Engineer: The target is a Staphylococcus ComF family protein: MVRCIQCNKQFVEPLNAVTIFKPAMIFCKQCEIVWEAVRIRGKTRRCPRCLKLLGADEQMCLDCEWLARNYTLMNQLYSQFQYDGVMKTLLQRYKFDKDVALCEQLAAIISFPKQRYDLIIPIPSPVERDCQRTFNPVRMVLSHLQIRYKAIIVMDYRAKQANLSKSARMQARNPFQIVDDVDLADAQVLLIDDIYTTGLTVHQAAEKLFVRKIRKFDVFTFAR

The starting nanobody, numbered sequentially rather than by an antibody scheme, is: QVQLQESGGGLVQAGGSLRLSCAAAGRNFAILIMGWFRQAPGKEREFVGTMWWLSGRTYYADSVKGRFIISRDNAKNTVYLQMNSLKPEDTAVYYCAALVGSTVTNEKKVYWGQGTQVTVSS

Here is the predicted structure of the unmutated complex.
Amino acid sequence: MVRCIQCNKQFVEPLNAVTIFKPAMIFCKQCEIVWEAVRIRGKTRRCPRCLKLLGADEQMCLDCEWLARNYTLMNQLYSQFQYDGVMKTLLQRYKFDKDVALCEQLAAIISFPKQRYDLIIPIPSPVERDCQRTFNPVRMVLSHLQIRYKAIIVMDYRAKQANLSKSARMQARNPFQIVDDVDLADAQVLLIDDIYTTGLTVHQAAEKLFVRKIRKFDVFTFAR
Amino acid sequence: QVQLQESGGGLVQAGGSLRLSCAAAGRNFAILIMGWFRQAPGKEREFVGTMWWLSGRTYYADSVKGRFIISRDNAKNTVYLQMNSLKPEDTAVYYCAALVGSTVTNEKKVYWGQGTQVTVSS
């Protein structure tokens, strides 16, 4: 017997033989409705670049406009789900419990863009402790899928400690560094992160890649 | 391309046991789920059981729970179906199926084997 990840009730497995070997994934009927509620649909009015829901008064995505003033924009965000409801719960549980079964389920439901990329680069985890391994939910999924990637972007963890001076909170600083001499000139890059919110994180990471003369980048996230 | 090769089918008396194997062969792929289906004459293909490849977690149809056991050999990309306490109604062509991701294109595809006959005589 399998329990639904949202309601913890017995049900037909979300990826049973009928659902896995057919076009659509089926959860228990109660959970199927909640999964469809968080799916990003093409008919909803959204920014064509970052998929942000646009208000009635927004002709242009204000987040992308602000980012454009400070960064070279991503070409496209690919994300299937809103970071809300059942998807938020799943990702919070996955990241807290580090559960292999949730990793496998996430890996089975996500679809990467079909475009080929010269390099796939995961965004590093923002939290690290001296005596503990760093959990990276993106890298676990990529490793399970056996997708080739290079983890060449790292964070300066000394600058991210909780007791950083009060002066550091005055302005956003780019915490990323590239730790590999790989030639990125004219590369088409896919950046992968777990959640896209305002886009600051991925654009800060991409800023370091443009110093290395990449051509353009796309972003993939589990949720927006 | 991935190919699935089933083996181990045959004739067995009711109450007996049989073990099926299915090997995935090919390049540049990752197995996500493997499992077993069956089709009796004049009936629709039906689910028997599956295994999530990383965790080894299994799921079975009610009709086979407690009698059939799925196991695997990761090194050989092979899934097994141990069928115990066989009944005449278990007679069918048994198919292996796999959800597989390409490590090159990142696409996911379902592959099917050609099937192996299992016949349970009373």

Analyst: Every structure and effect here comes from computational prediction, not measurement.

Engineer: What does I31H+K108F do to the binder? Its I31 grazes target H144, while K108 rests on target A108 and hydrogen-bonds to the backbone of A107 and I110.

Analyst: This mutant underperforms badly in silico and has no reliable pose, so the starting design remains our reference. Phenylalanine cannot reproduce lysine's hydrogen bonds, a plausible cost, though I31H may contribute.

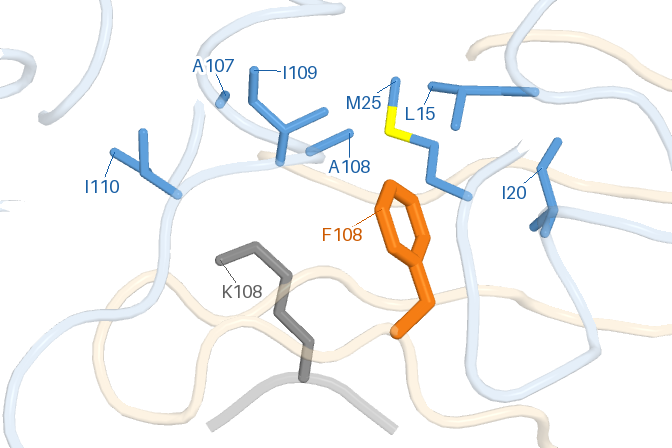
K108F is overlaid on the reference pose near target A107, A108 and I110, with the old side chain gray, the new one orange and target residues blue. In every panel, a dashed line is a polar contact in that particular model; a bond that most other predictions lack is treated as absent in the text.

Engineer: What about R57F+A97L? Binder R57 brushes target A101, and framework A97 sits against target F21.

Analyst: The pair is predicted to destabilize the complex and is dropped. The new contacts are uncertain, but leucine may be too bulky for the space beside target F21.

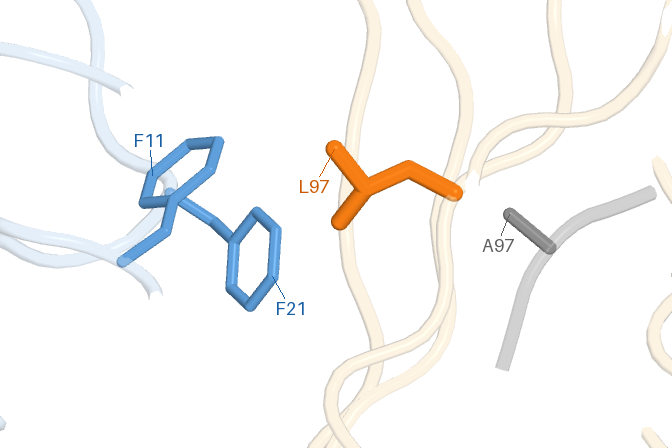
A97L is shown with target F11 and F21.

Engineer: In W53Y+L99F, both old residues make only faint contact, W53 with target E104 and L99 with target F21. How does it fare?

Analyst: It outperforms the reference in silico and takes its place. The pose shifts, and F99 in CDR3 lies against target I20, F21 and A108, while Y53 stays marginal. The larger ring probably covers this hydrophobic patch better, although neither replacement is tested alone.

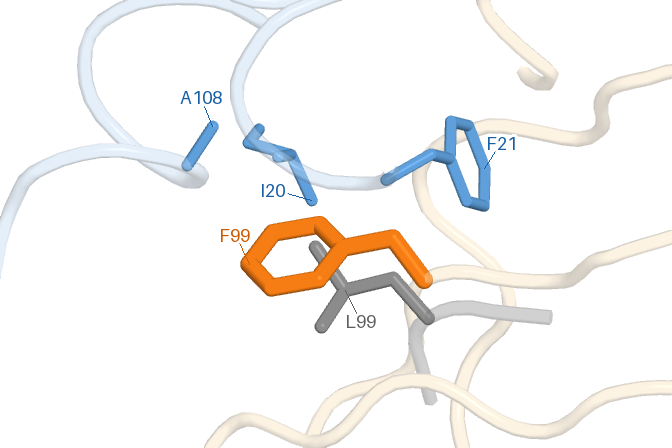
L99F is shown with target I20, F21 and A108.

Engineer: And I33Q+T50W+Y53H? Binder I33 and T50 now both contact target A17 and F21, and Y53 skims target E104.

Analyst: Strong destabilization is predicted, so the reference stands. No dependable pose emerges. A polar glutamine and a bulky tryptophan could each disturb the fit against that nonpolar surface.

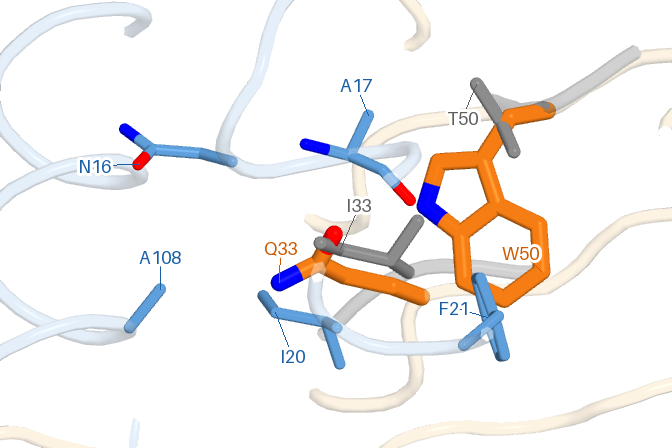
I33Q+T50W is overlaid on the reference pose near target A17, I20 and F21.

Engineer: How about Y59R+N106L? Binder Y59 touches target P14, and N106 touches target F112.

Analyst: It underperforms in silico and is set aside. In a shifted pose, R59 meets target V2 and forms a salt bridge with E13, while L106 contacts target F112 and I147. Binder F37 and F47 also reach target I20 and L15, respectively. These added contacts do not explain the loss.

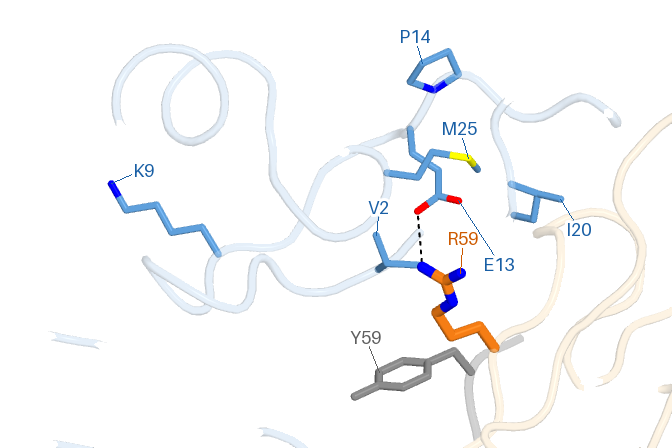
Y59R is shown with target V2, E13 and P14.

Engineer: What happens with T50I+W52N+V104K? Binder T50 lies on target A17 and F21, W52 spans target N16, A17, E104, Q105 and A108, and V104 hardly reaches target R116.

Analyst: The mutant is predicted to destabilize the complex severely and is discarded. Its placement is unresolved. I suspect the small, polar asparagine cannot replace tryptophan's broad packing surface, but the other replacements could matter too.

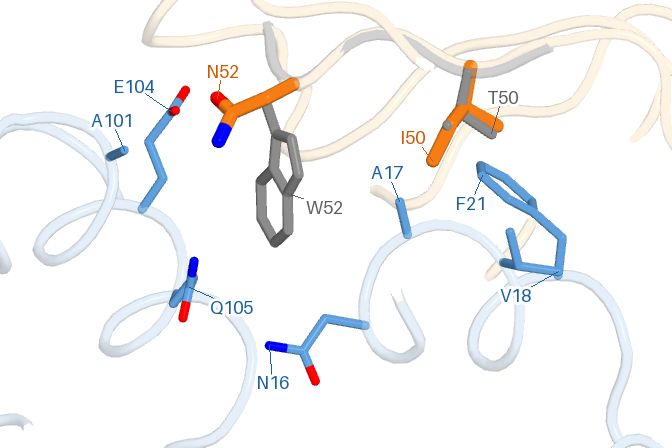
W52N+T50I is overlaid on the reference pose near target A17, F21, E104 and Q105.

Engineer: And G101F+T103Q in CDR3? G101 has no consistent partner, and T103 leans on target Q146.

Analyst: Together they are predicted to stabilize the complex, making this the reference. F101 settles against target L145 and I147. Q103 keeps the contact with target Q146 and hydrogen-bonds to the L145 backbone. Nearby, binder N106 gains a hydrogen bond to the backbone of target P113, and binder E107 packs against target K114, forming a salt bridge. The ring likely covers exposed hydrophobic surface while the longer glutamine reaches the backbone, though their shares cannot be separated.

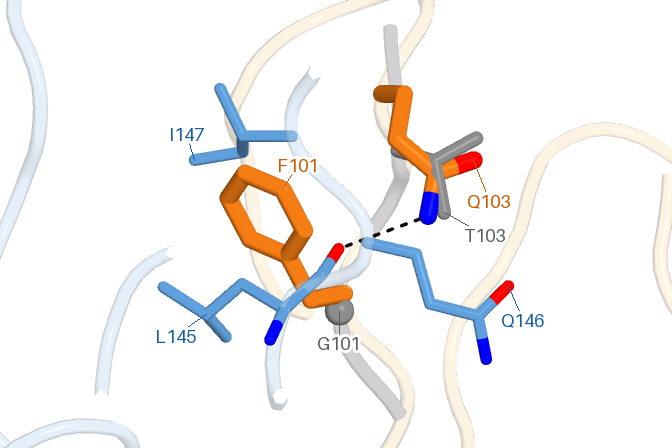
G101F+T103Q is shown with target L145, Q146 and I147.

Engineer: What of L32G+Y53T+A97L? Binder L32 contacts target H144 and L145, Y53 grazes target E104, and A97 adjoins target F21.

Analyst: In silico it underperforms by a wide margin, with no trustworthy pose, and is not kept. Glycine removes the leucine's packing and may loosen CDR1. A97L again appears in a losing mutant, which suggests crowding without proving it.

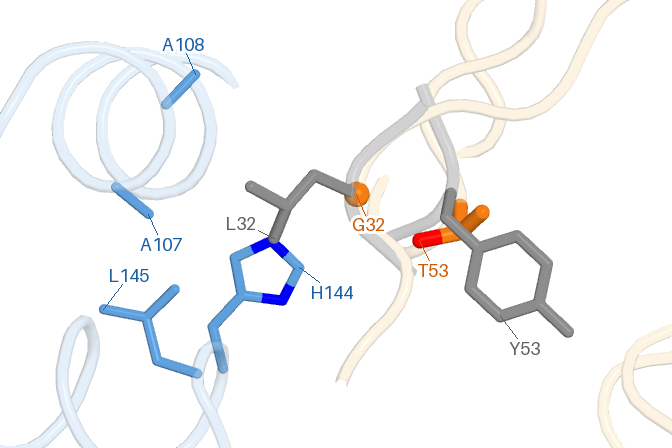
L32G+Y53T is overlaid on the reference pose near target A107, A108, H144 and L145.

Engineer: How does A30Y+F101V+E107D compare? Binder A30 sits against target L145 and Q146, F101 covers target L145 and I147, and E107 pairs with target K114.

Analyst: The prediction is a large destabilization, leaving the reference unchanged. Without a credible pose, I can only infer size mismatches: tyrosine may crowd its site, valine may cover too little, and aspartate may fall short of the lysine.

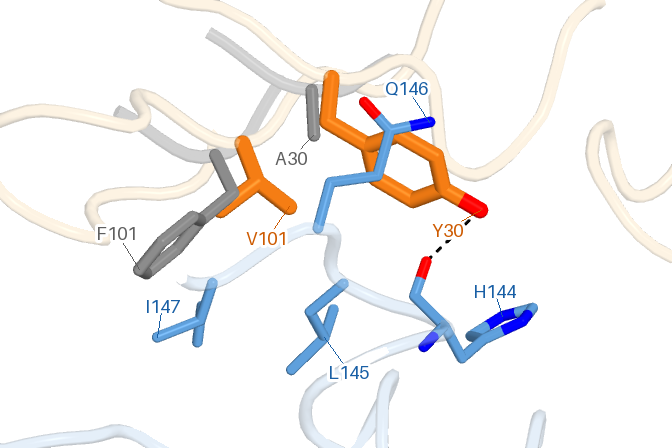
A30Y+F101V is shown with target H144, L145, Q146 and I147.

Engineer: Consider W52Y+L54G+Q103Y. Binder W52 contacts target A17, E104, Q105 and A108. L54 touches target V100, E104 and H144, with a backbone hydrogen bond to E104. Q103 bonds to the target's L145 backbone and rests on Q146.

Analyst: This mutant greatly underperforms in silico and is dropped. Its contacts cannot be assigned reliably. Each replacement plausibly gives something up: ring area at 52, hydrophobic packing at 54 and the hydrogen-bonding amide at 103.

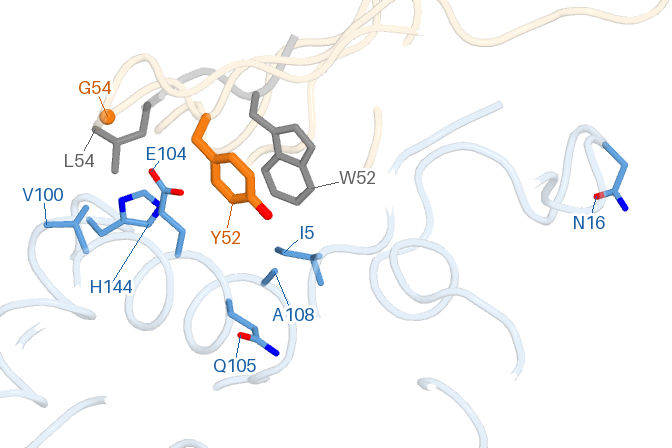
W52Y+L54G is shown with target V100, E104, Q105, A108 and H144.

Engineer: What about Y53W+T105D+V110E? Binder Y53 and T105 lightly touch target E104 and K114, respectively, and V110 lies against target F21.

Analyst: It outperforms in silico and becomes the reference. The restored W53 still only brushes target E104, D105 brushes target K114, and E110 just reaches target V18 and K22. Acidic side chains near those lysines may add electrostatic attraction, but such faint contacts do not settle the cause.

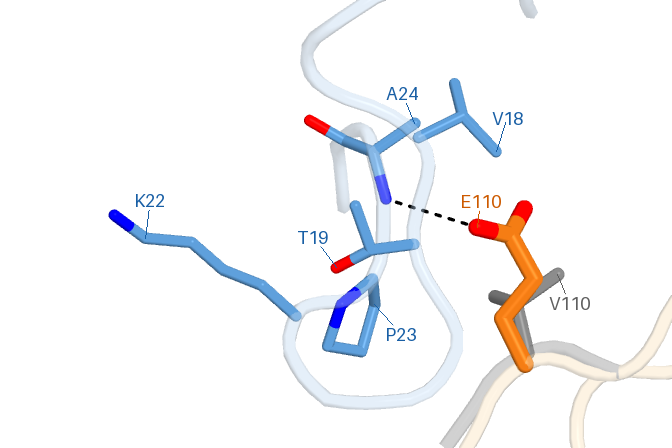
V110E is shown near target V18, K22 and P23, with the old binder overlaid on the mutant's pose.

Engineer: And L54D+N106T? Binder L54 nestles among target V100, C103, E104 and H144, keeping its backbone bond to E104. N106 touches target F112 and bonds to the P113 backbone.

Analyst: These replacements are predicted to destabilize the complex sharply, so neither is retained. No clear pose results. Aspartate would put a negative charge in a partly hydrophobic site beside target E104, and threonine may be unable to make asparagine's hydrogen bond.

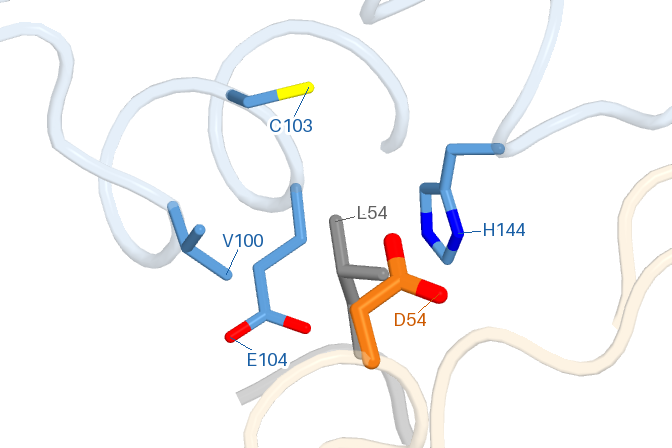
L54D is overlaid on the reference pose near target V100, C103, E104 and H144.

Engineer: What does F29Y+F101L+E110F do? Binder F29 skims target Q146, F101 rests on target L145 and I147, and E110 grazes target V18 and K22.

Analyst: It underperforms heavily in silico, and the reference holds. Y29 stays marginal, F110 meets target P23, and L101 keeps target L145 but loses I147. New hydrogen bonds join the binder's W53 backbone to target E104 and binder Q103 to the target's Q146 backbone. Reduced coverage at 101 would fit the earlier valine mutant, though losing the charge at 110 may also hurt.

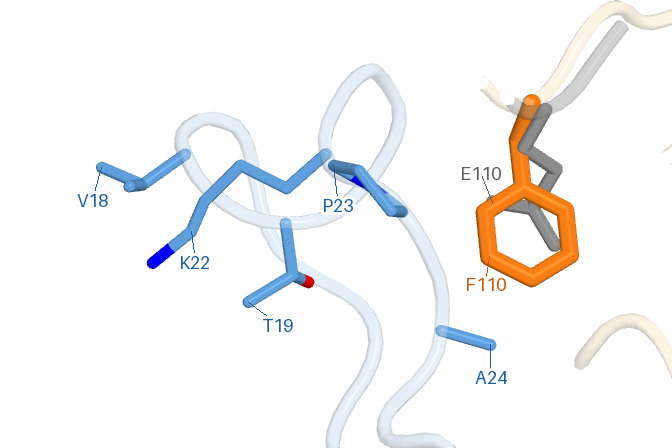
E110F is shown with target V18, K22 and P23.

Engineer: How about S55F+Y59I+N106G? Binder S55 hydrogen-bonds to target E104 through both backbone and side chain, Y59 contacts target R3, and N106 engages target F112 and the P113 backbone.

Analyst: Marked destabilization is predicted, and the mutant is not carried forward. F55 packs against target V100, A101, E104 and M140 without serine's hydrogen bonds. I59 has no steady partner, and G106 bonds backbone to backbone with target F112. Binder F101 gains target F112, and K108 trades its bond to target A107 for one to S111. Binder W52 and L54 lose target Q105 and V100, respectively. The new packing may not compensate for the lost polar bonds and disturbed CDR2 contacts.

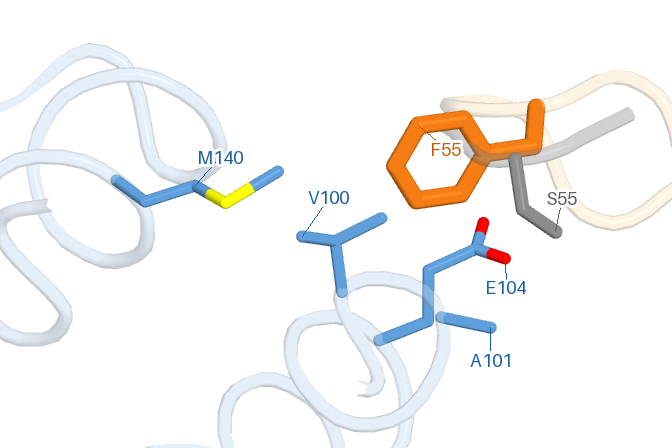
S55F is shown with target V100, A101, E104 and M140.

Engineer: Which design is best overall?

Analyst: The one carrying L99F+G101F+T103Q+T105D+V110E, which far outperforms the start in silico and has a confidently predicted interface: QVQLQESGGGLVQAGGSLRLSCAAAGRNFAILIMGWFRQAPGKEREFVGTMWWLSGRTYYADSVKGRFIISRDNAKNTVYLQMNSLKPEDTAVYYCAAFVFSQVDNEKKEYWGQGTQVTVSS

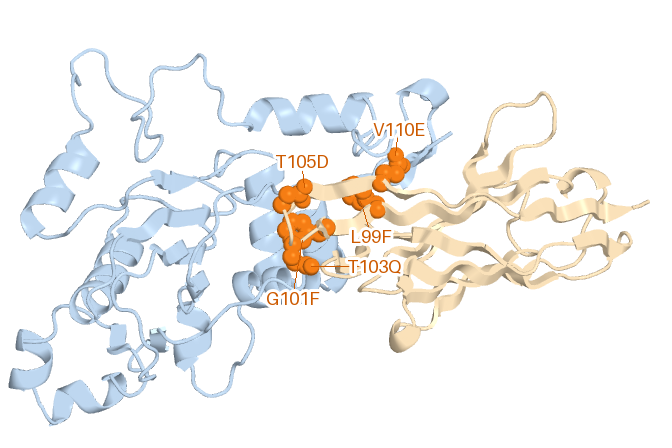
The whole final complex is shown with the target pale blue, the binder pale orange and side chains that differ from the start as orange spheres.

Engineer: What does this target want from a binder?

Analyst: The predictions favor hydrophobic packing bordered by well-placed hydrogen bonds. In CDR2, that means a broad ring at W52, a nonpolar L54 and a small hydroxyl at S55, all gathered around target E104. Along target H144 to I147, they favor the binder's small A30, aliphatic L32, aromatic F101 and long amide Q103. Binder N106 and K108 supply hydrogen bonds to the target backbone, while E107 pairs with target K114. Binder F99 and the acids at 105 and 110 accompany gains but are not prominent in the final interface.

The predictions disfavor mutants that shrink binder positions 32, 52, 54 or the ring at 101, put an acid at 54, enlarge 50 or 97, or remove the hydrogen-bonding side chains at 55, 106 or 108. Because the replacements come in combinations, each preference remains an inference.